The target was a bacterial nucleoside 2-deoxyribosyltransferase: MKYVYLAGPILGCTKGEANDWRKYVDDRVSKRLDITMPPEMDCWVRSKIRGISPLRCEPIVGEVYTAIYDDPKFGTAKAIGVKNLYDTKAADIVLAYLPKPAAGKERSLGTVLEIGWAKAIGKPVIIVTDDPFVQGHPVVQFCADWMLDDLDQAVDVIVGLLAGYEGGKNL

The starting binder was a 65-residue miniprotein: SVSGKTLAEVIEISAEEGTADALEEYVAENGKSHPDMFDLVLDLLAKALEKGNEDMIEKIVEIFH

Structure prediction before any mutation:
Amino acid sequence: MKYVYLAGPILGCTKGEANDWRKYVDDRVSKRLDITMPPEMDCWVRSKIRGISPLRCEPIVGEVYTAIYDDPKFGTAKAIGVKNLYDTKAADIVLAYLPKPAAGKERSLGTVLEIGWAKAIGKPVIIVTDDPFVQGHPVVQFCADWMLDDLDQAVDVIVGLLAGYEGGKNL
Amino acid sequence: SVSGKTLAEVIEISAEEGTADALEEYVAENGKSHPDMFDLVLDLLAKALEKGNEDMIEKIVEIFH
């Protein structure tokens, strides 16, 4: 089993804004192995791939996420930080989703700092962004192993890197 | 103490010390809304990455989560 950590904005996001892209990516990476293997490659054992969501322990409360979660075991700033650092370390690759913020919302500094952490501990980093400020930022460019325009391109990179890892031709 | 220091001064202190303690105090006293916070904290992150200071990066992530 291979894992991708799904880093991205949560604070001030609706449930859909925070969860829909994470579910989309997890669904796409987990299913690419079932339908895209050519018949001539049936001797390959492919690794299954799943997403790690930082929201997996959150009860759905209200329509907009806050900085503190409702479950006191996971909802303190310290507990959130520890969990996210642990998840990044457990992943084989990090996908950071940094869409241009909606009107009245700030860019996620927390997500960019997690990119820095992933870089520091030697994890491959994929950034998906349409935000010119993020695309042009020198520190972000330094941390990015891939800077991509959309999530489908990120799925292609994730599958290409992690699929076939356990089952390549017996070389 | 970081009372009365600017964010830019706190970032410089943090870079010189190789710790995020001054930045943590600044954020506790002043919040996270400084207009230059994003750029100045990323400058600090870049310096920590350059030196391989994982503990400082971990602490910075905890402050802004």

The site was largely helical and hydrophobic. Binder helix 3 lay against target L109, V112, L113, G116, H137 and V139, while helix 4 and the C-terminus reached L85, W117 and the polar K78 and N84. Below, residues numbered up to 65 belong to the binder and higher numbers to the target. All structures and outcomes came from computational prediction, and none was measured in a laboratory. Each variant was made from, and compared with, the best design so far, called the parent.

L49V shortened a helix 3 leucine that rested against G116, K119, A120 and F142. Under this mutation, predicted binding was far worse, and no reliable bound structure emerged. Valine probably could not reach across this patch, and its β-branching is also less favorable in a helix.

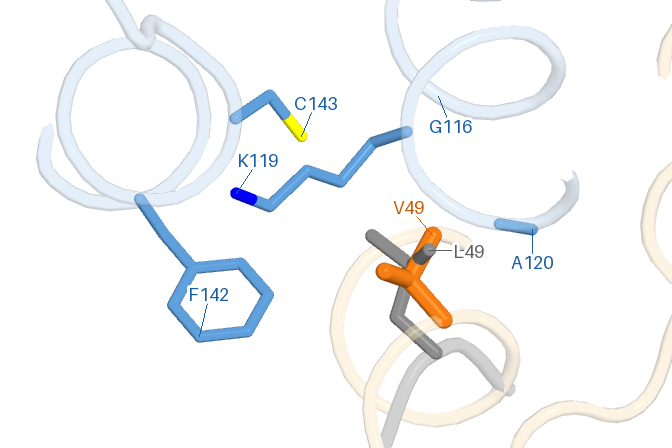
L49V beside target G116, K119, A120 and F142, with the old side chain gray, the new one orange and target residues blue. Throughout, dashed lines are the polar contacts of just the one model drawn; only those that persist from model to model count as bonds in the text.

D39S+L45I changed two helix 3 residues: D39 hydrogen-bonded to H137, and L45 lay over L113 and G116. The pair greatly weakened predicted affinity and left the binder's placement uncertain. Serine may have been too short for the hydrogen bond, or isoleucine the wrong shape, but the effects could not be separated.

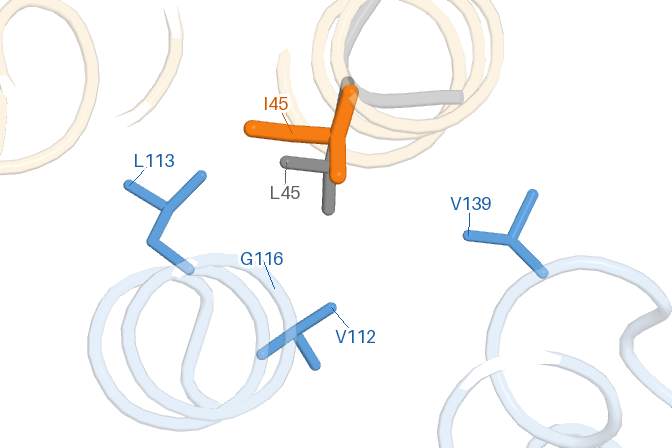
L45I with target V112, L113, G116 and V139.

E58L replaced a helix 4 glutamate that leaned on L85 and W117. The model estimated that this diminished binding. Leucine touched the same two residues, but on helix 3, L42 lost L109 and V139 and L49 lost G116, while L45 gained V139. A more hydrophobic side chain was thus no automatic gain, perhaps because its branched end shifted the binder.

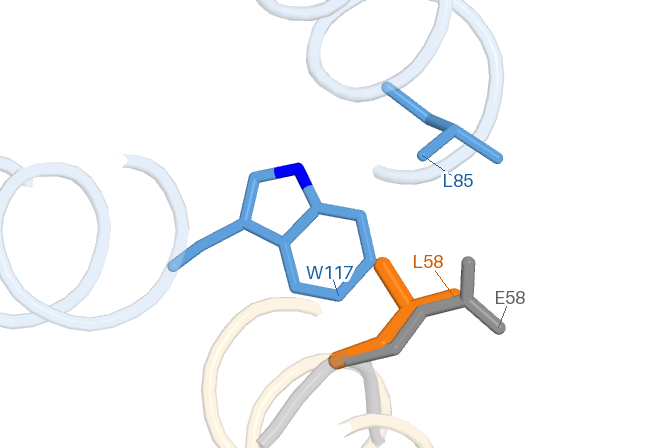
E58L with target L85 and W117.

L45F+E58D enlarged the residue over L113 and G116 and shortened the one against L85 and W117. After these mutations, computed affinity was far lower, with no dependable docking arrangement. The ring may have crowded the target helix, or aspartate may have held its charge too near hydrophobic surface.

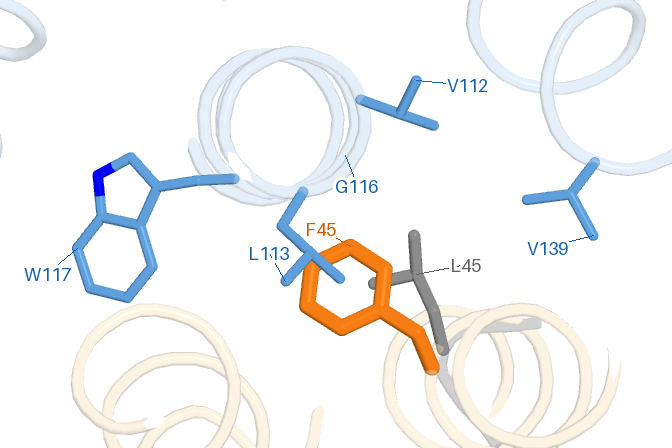
L45F with target V112, L113, G116, W117 and V139.

L42H+L45W altered L42, which contacted L109, V112, H137 and V139, together with its neighbor over L113 and G116. Binding was predicted to be much worse, and the complex could not be modelled with confidence. A polar ring among hydrophobic groups and a bulky indole against a helix backbone were both plausible causes.

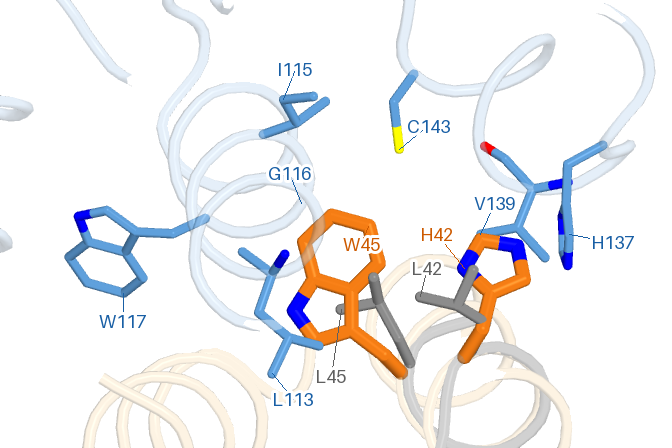
L42H+L45W laid onto the parent's pose, with target L113, G116, W117, H137 and V139.

L49F put an aromatic ring in place of the leucine touching G116, K119, A120 and F142. It sharply weakened predicted affinity, and no trustworthy pose was found. Since both a smaller and a larger hydrophobic residue had fared badly, position 49 appeared to select for leucine's size and shape.

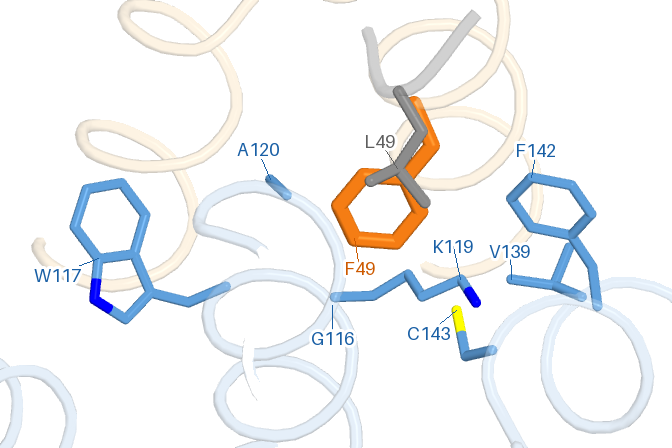
L49F with target G116, K119, A120, V139 and F142.

L42E+E62I exchanged the leucine against L109, V112, H137 and V139 for an acid, and removed the helix 4 glutamate that formed a salt bridge with K78. The model estimated a large loss of binding and did not settle on a placement. Burying a carboxylate at 42 would be costly, although the change at 62 may also have contributed.

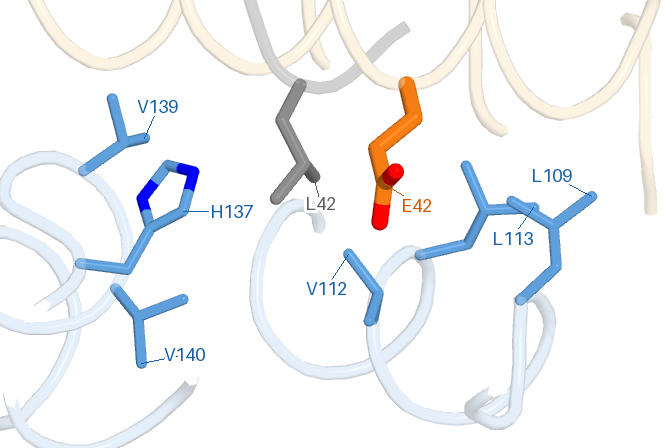
L42E with target L109, V112, H137 and V139.

F38T+I57G trimmed a residue on each interface helix. F38 had covered R107, L109, V112 and F133, and I57 had touched W117. Afterward, expected affinity was far lower and the binding geometry was unresolved. Both mutations removed hydrophobic surface, and glycine could also have loosened helix 4.

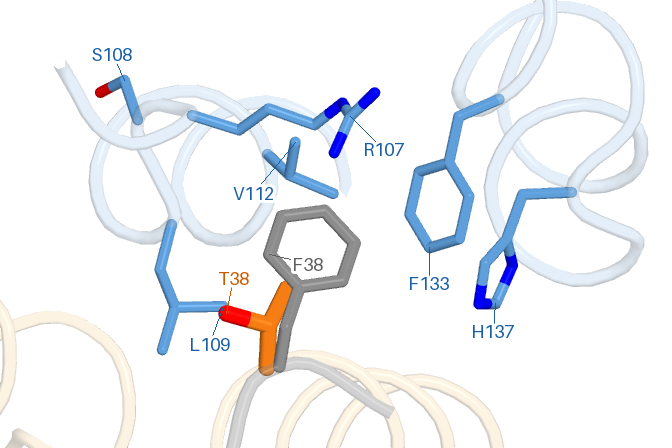
F38T laid onto the parent's pose, with target R107, L109, V112 and F133.

D39M+V61R replaced the hydrogen-bond partner of H137 and a helix 4 valine that sat against L85 and L113. Under this pair, modelled binding was much worse, without a credible bound structure. A charged arginine between two leucines may have been the problem, but the change at 39 could not be ruled out.

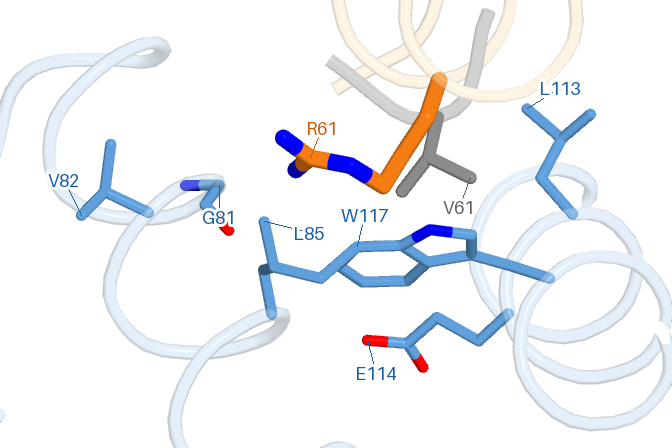
V61R with target G81, L85, L113, E114 and W117.

E58W brought the largest side chain to the glutamate position facing L85 and W117. This weakened predicted affinity. Tryptophan kept both contacts, but V61 lost L85, L42 lost L109, and the salt bridge from E62 to K78 disappeared. As with leucine, a bulkier group at 58 seemed to disturb packing elsewhere.

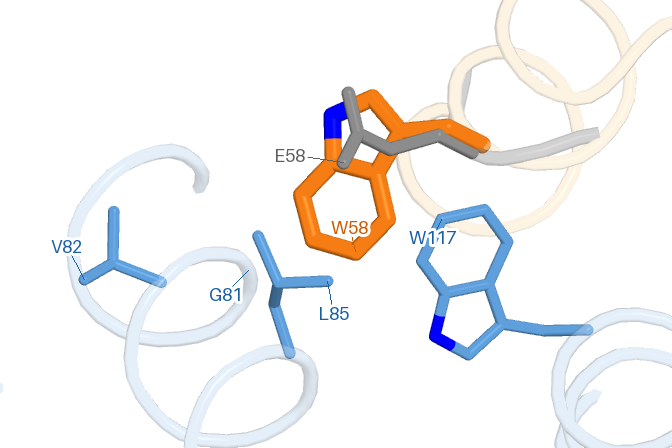
E58W with target G81, V82, L85 and W117.

E54K+E58A reversed the charge of helix 4 residue E54, which only grazed W117, A120 and I121, and shrank the residue against L85 and W117. The model estimated that the pair boosted binding, and this variant became the parent. K54 now rested on A120, A58 retained both neighbors, and E62 met G81. Helix 4 may have seated more comfortably with a small residue at 58, though neither mutation was tested alone. L42 again lost L109 and E62 its salt bridge, so those two contacts appeared dispensable.

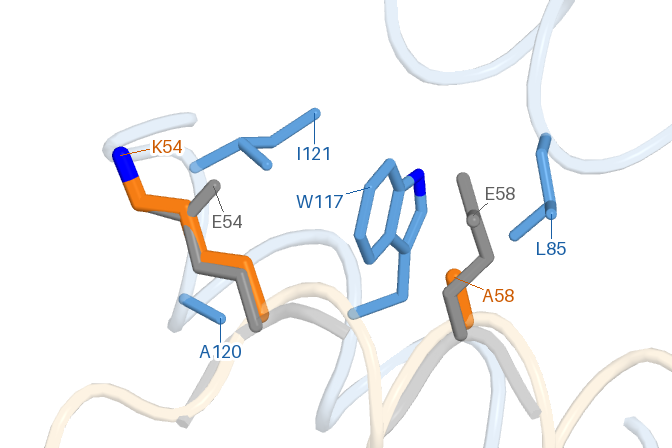
E54K+E58A with target L85, W117, A120 and I121.

F64H made the ring near the end of helix 4, which touched L109 and L113, smaller and more polar. After this mutation, predicted affinity was about the same, and the parent was kept. Histidine held both contacts, while A46 lost V139 and binder K59 came near the like-charged K78. Either flat ring seemed adequate here.

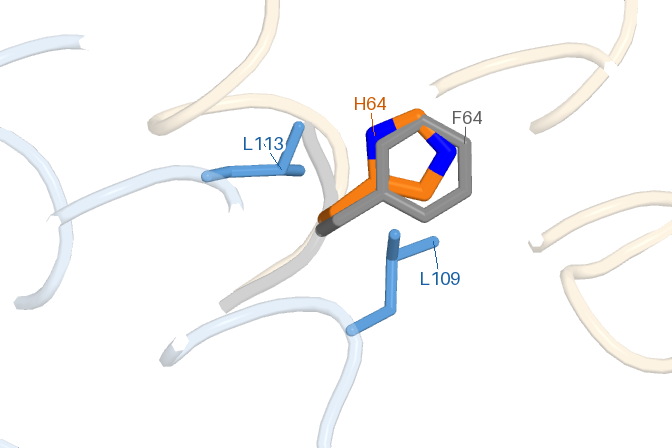
F64H with target L109 and L113.

A58F placed a ring where alanine contacted L85 and W117. Under this mutation, computed binding was worse. Phenylalanine added a contact with G81, but V61 lost L85 and E62 lost G81, suggesting that the ring propped its neighbors away. Leucine, tryptophan and phenylalanine at 58 had now each fallen short of their parents.

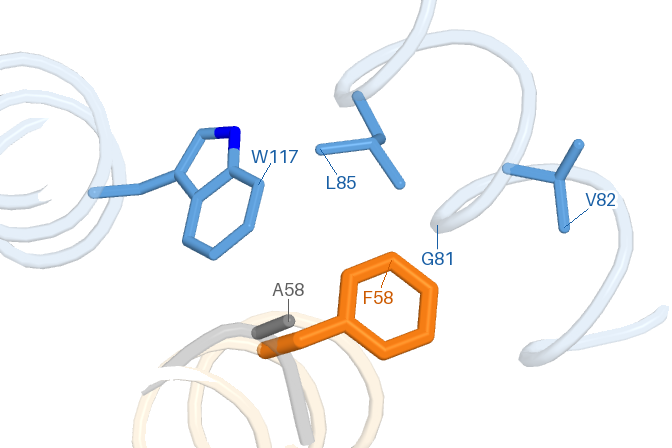
A58F with target G81, V82, L85 and W117.

V61Y enlarged the valine against L85 and L113. This improved predicted affinity, and the variant became the parent. Tyrosine kept both leucines, reached G81, N84, G110 and E114, and hydrogen-bonded to N84 and E114. Elsewhere, L45 gained V139 and binder H65 hydrogen-bonded to the backbone of A77, while V41 lost L113 and E62 lost G81. Valine had apparently left a pocket unfilled. Its hydrophobic walls and polar groups likely suited a neutral ring tipped with a hydroxyl, a combination the earlier arginine did not offer.

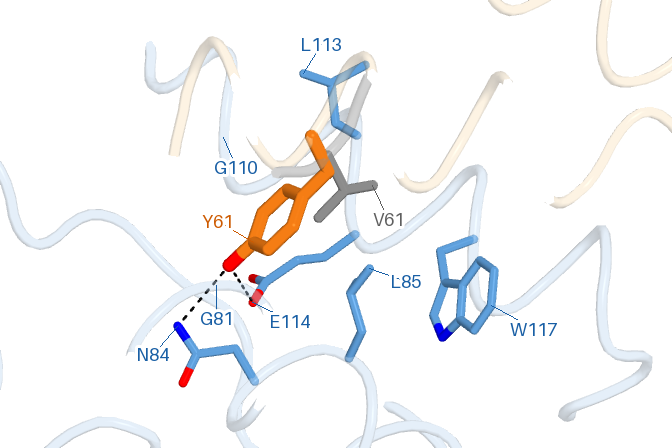
V61Y with target G81, N84, L85, G110, L113 and E114.

E29R+A46G changed a helix 2 glutamate with no persistent target contact and a helix 3 alanine touching V139. The model estimated essentially no change in binding, so the parent stayed. R29 remained off the interface, G46 only brushed V139, and L45 picked up V112. The methyl group at 46 probably contributed little.

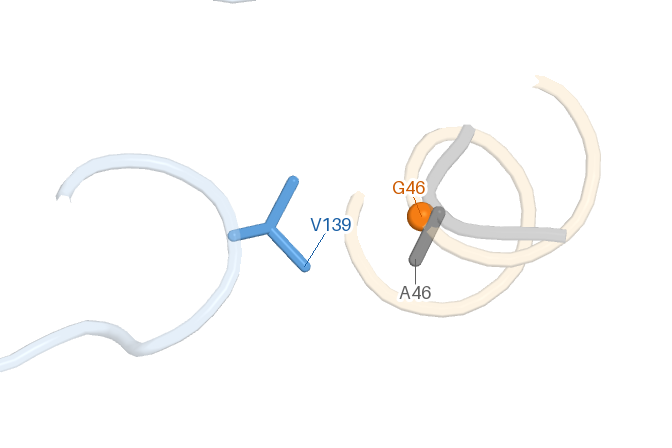
A46G with target V139.

A58D+E62D put aspartate at two helix 4 positions, where A58 now touched W117 and E62 lay against K78. After these mutations, predicted affinity was far lower, and no convincing complex formed in the model. Aspartate at 58 had now appeared in two strongly disfavored pairs, consistent with a cost for a short acid beside W117, though it was never isolated.

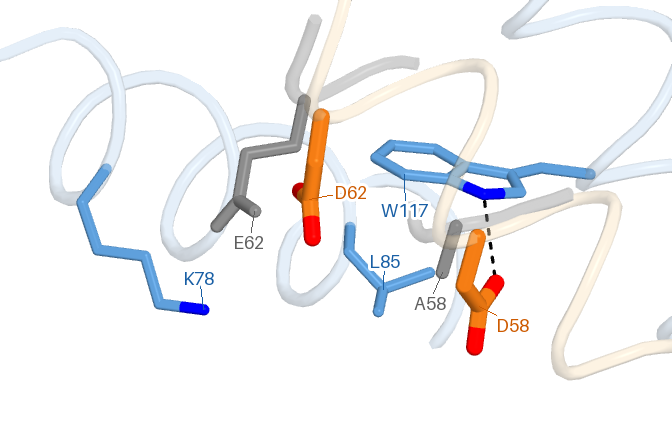
A58D+E62D with target K78, L85 and W117.

L42F+A46I enlarged two residues a turn apart on helix 3, L42 against V112 and H137, and A46 against V139. Modelled binding was much worse, and the binder's position was uncertain. Together they may have added more volume than the surface around V139 could accept.

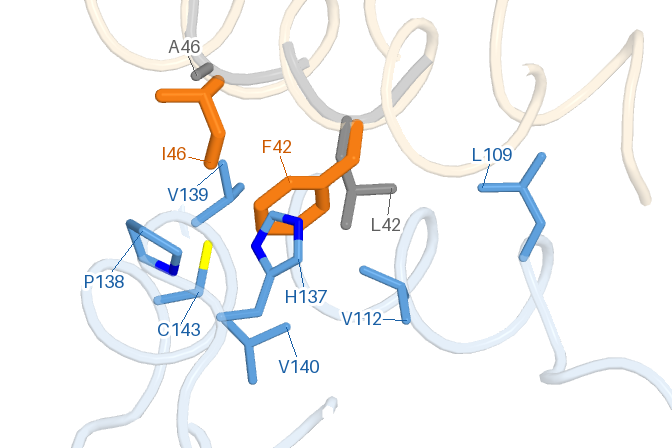
L42F+A46I laid onto the parent's pose, with target L109, V112, H137 and V139.

L42F+E62L paired the same substitution beside V112 and H137 with a leucine in place of the glutamate against K78. It greatly weakened predicted affinity, again without a reliable pose. The shared phenylalanine suggested crowding at 42, but every variant altering 62 had also fared badly, so the cause remained open.

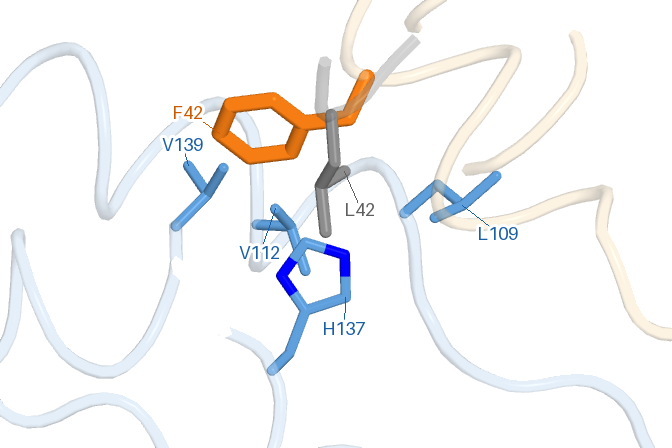
L42F with target L109, V112, H137 and V139.

I11V removed a methyl group from a helix 1 residue with no lasting target contact. The model estimated that binding was about unchanged, and the parent was retained. V11 also stayed clear of the target. V41 regained L113, a shift that the contacts at 11 did not explain.

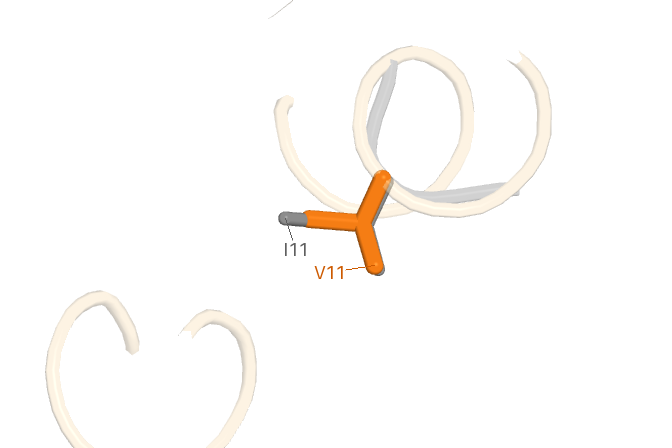
I11V, with no target residue near enough to be drawn.

The best design overall was E54K+E58A+V61Y, confidently modelled and predicted to bind far better than the starting binder: SVSGKTLAEVIEISAEEGTADALEEYVAENGKSHPDMFDLVLDLLAKALEKGNKDMIAKIYEIFH

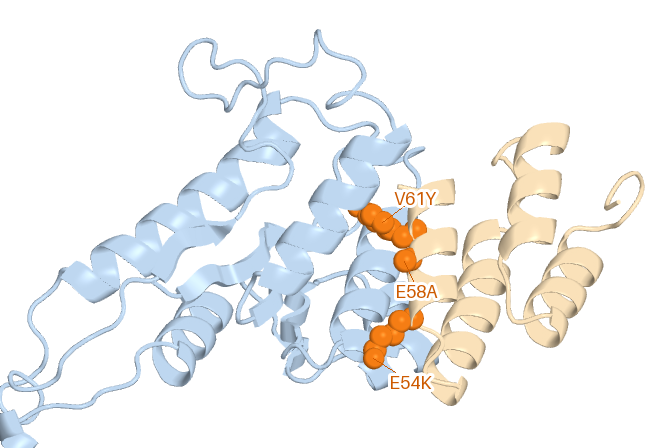
The final complex, with the target pale blue, the binder pale orange and side chains differing from the start as orange spheres.

On helix 3, the predictions favored a closely fitted hydrophobic face: F38 over target R107, L109, V112 and F133, and leucines at 42, 45 and 49 along V112, L113, G116, V139 and F142. The evidence was clearest for L49, where both valine and phenylalanine were strongly disfavored. Positions 38, 42 and 45 were changed only in pairs, always with a large predicted loss. Position 46 tolerated alanine or glycine.

On helix 4, the predictions favored tyrosine at 61, filling the space by L85 and L113 and hydrogen-bonding to N84 and E114. They also favored a small alanine at 58 against W117, in combination with lysine at 54 by A120 and I121. I57 and I60 supplied further hydrophobic contact, E62 stayed beside K78, and either phenylalanine or histidine served at 64. They argued against bulky residues at 58 and, less directly, against enlarging the helix 3 contacts or placing charge at 42 or 61.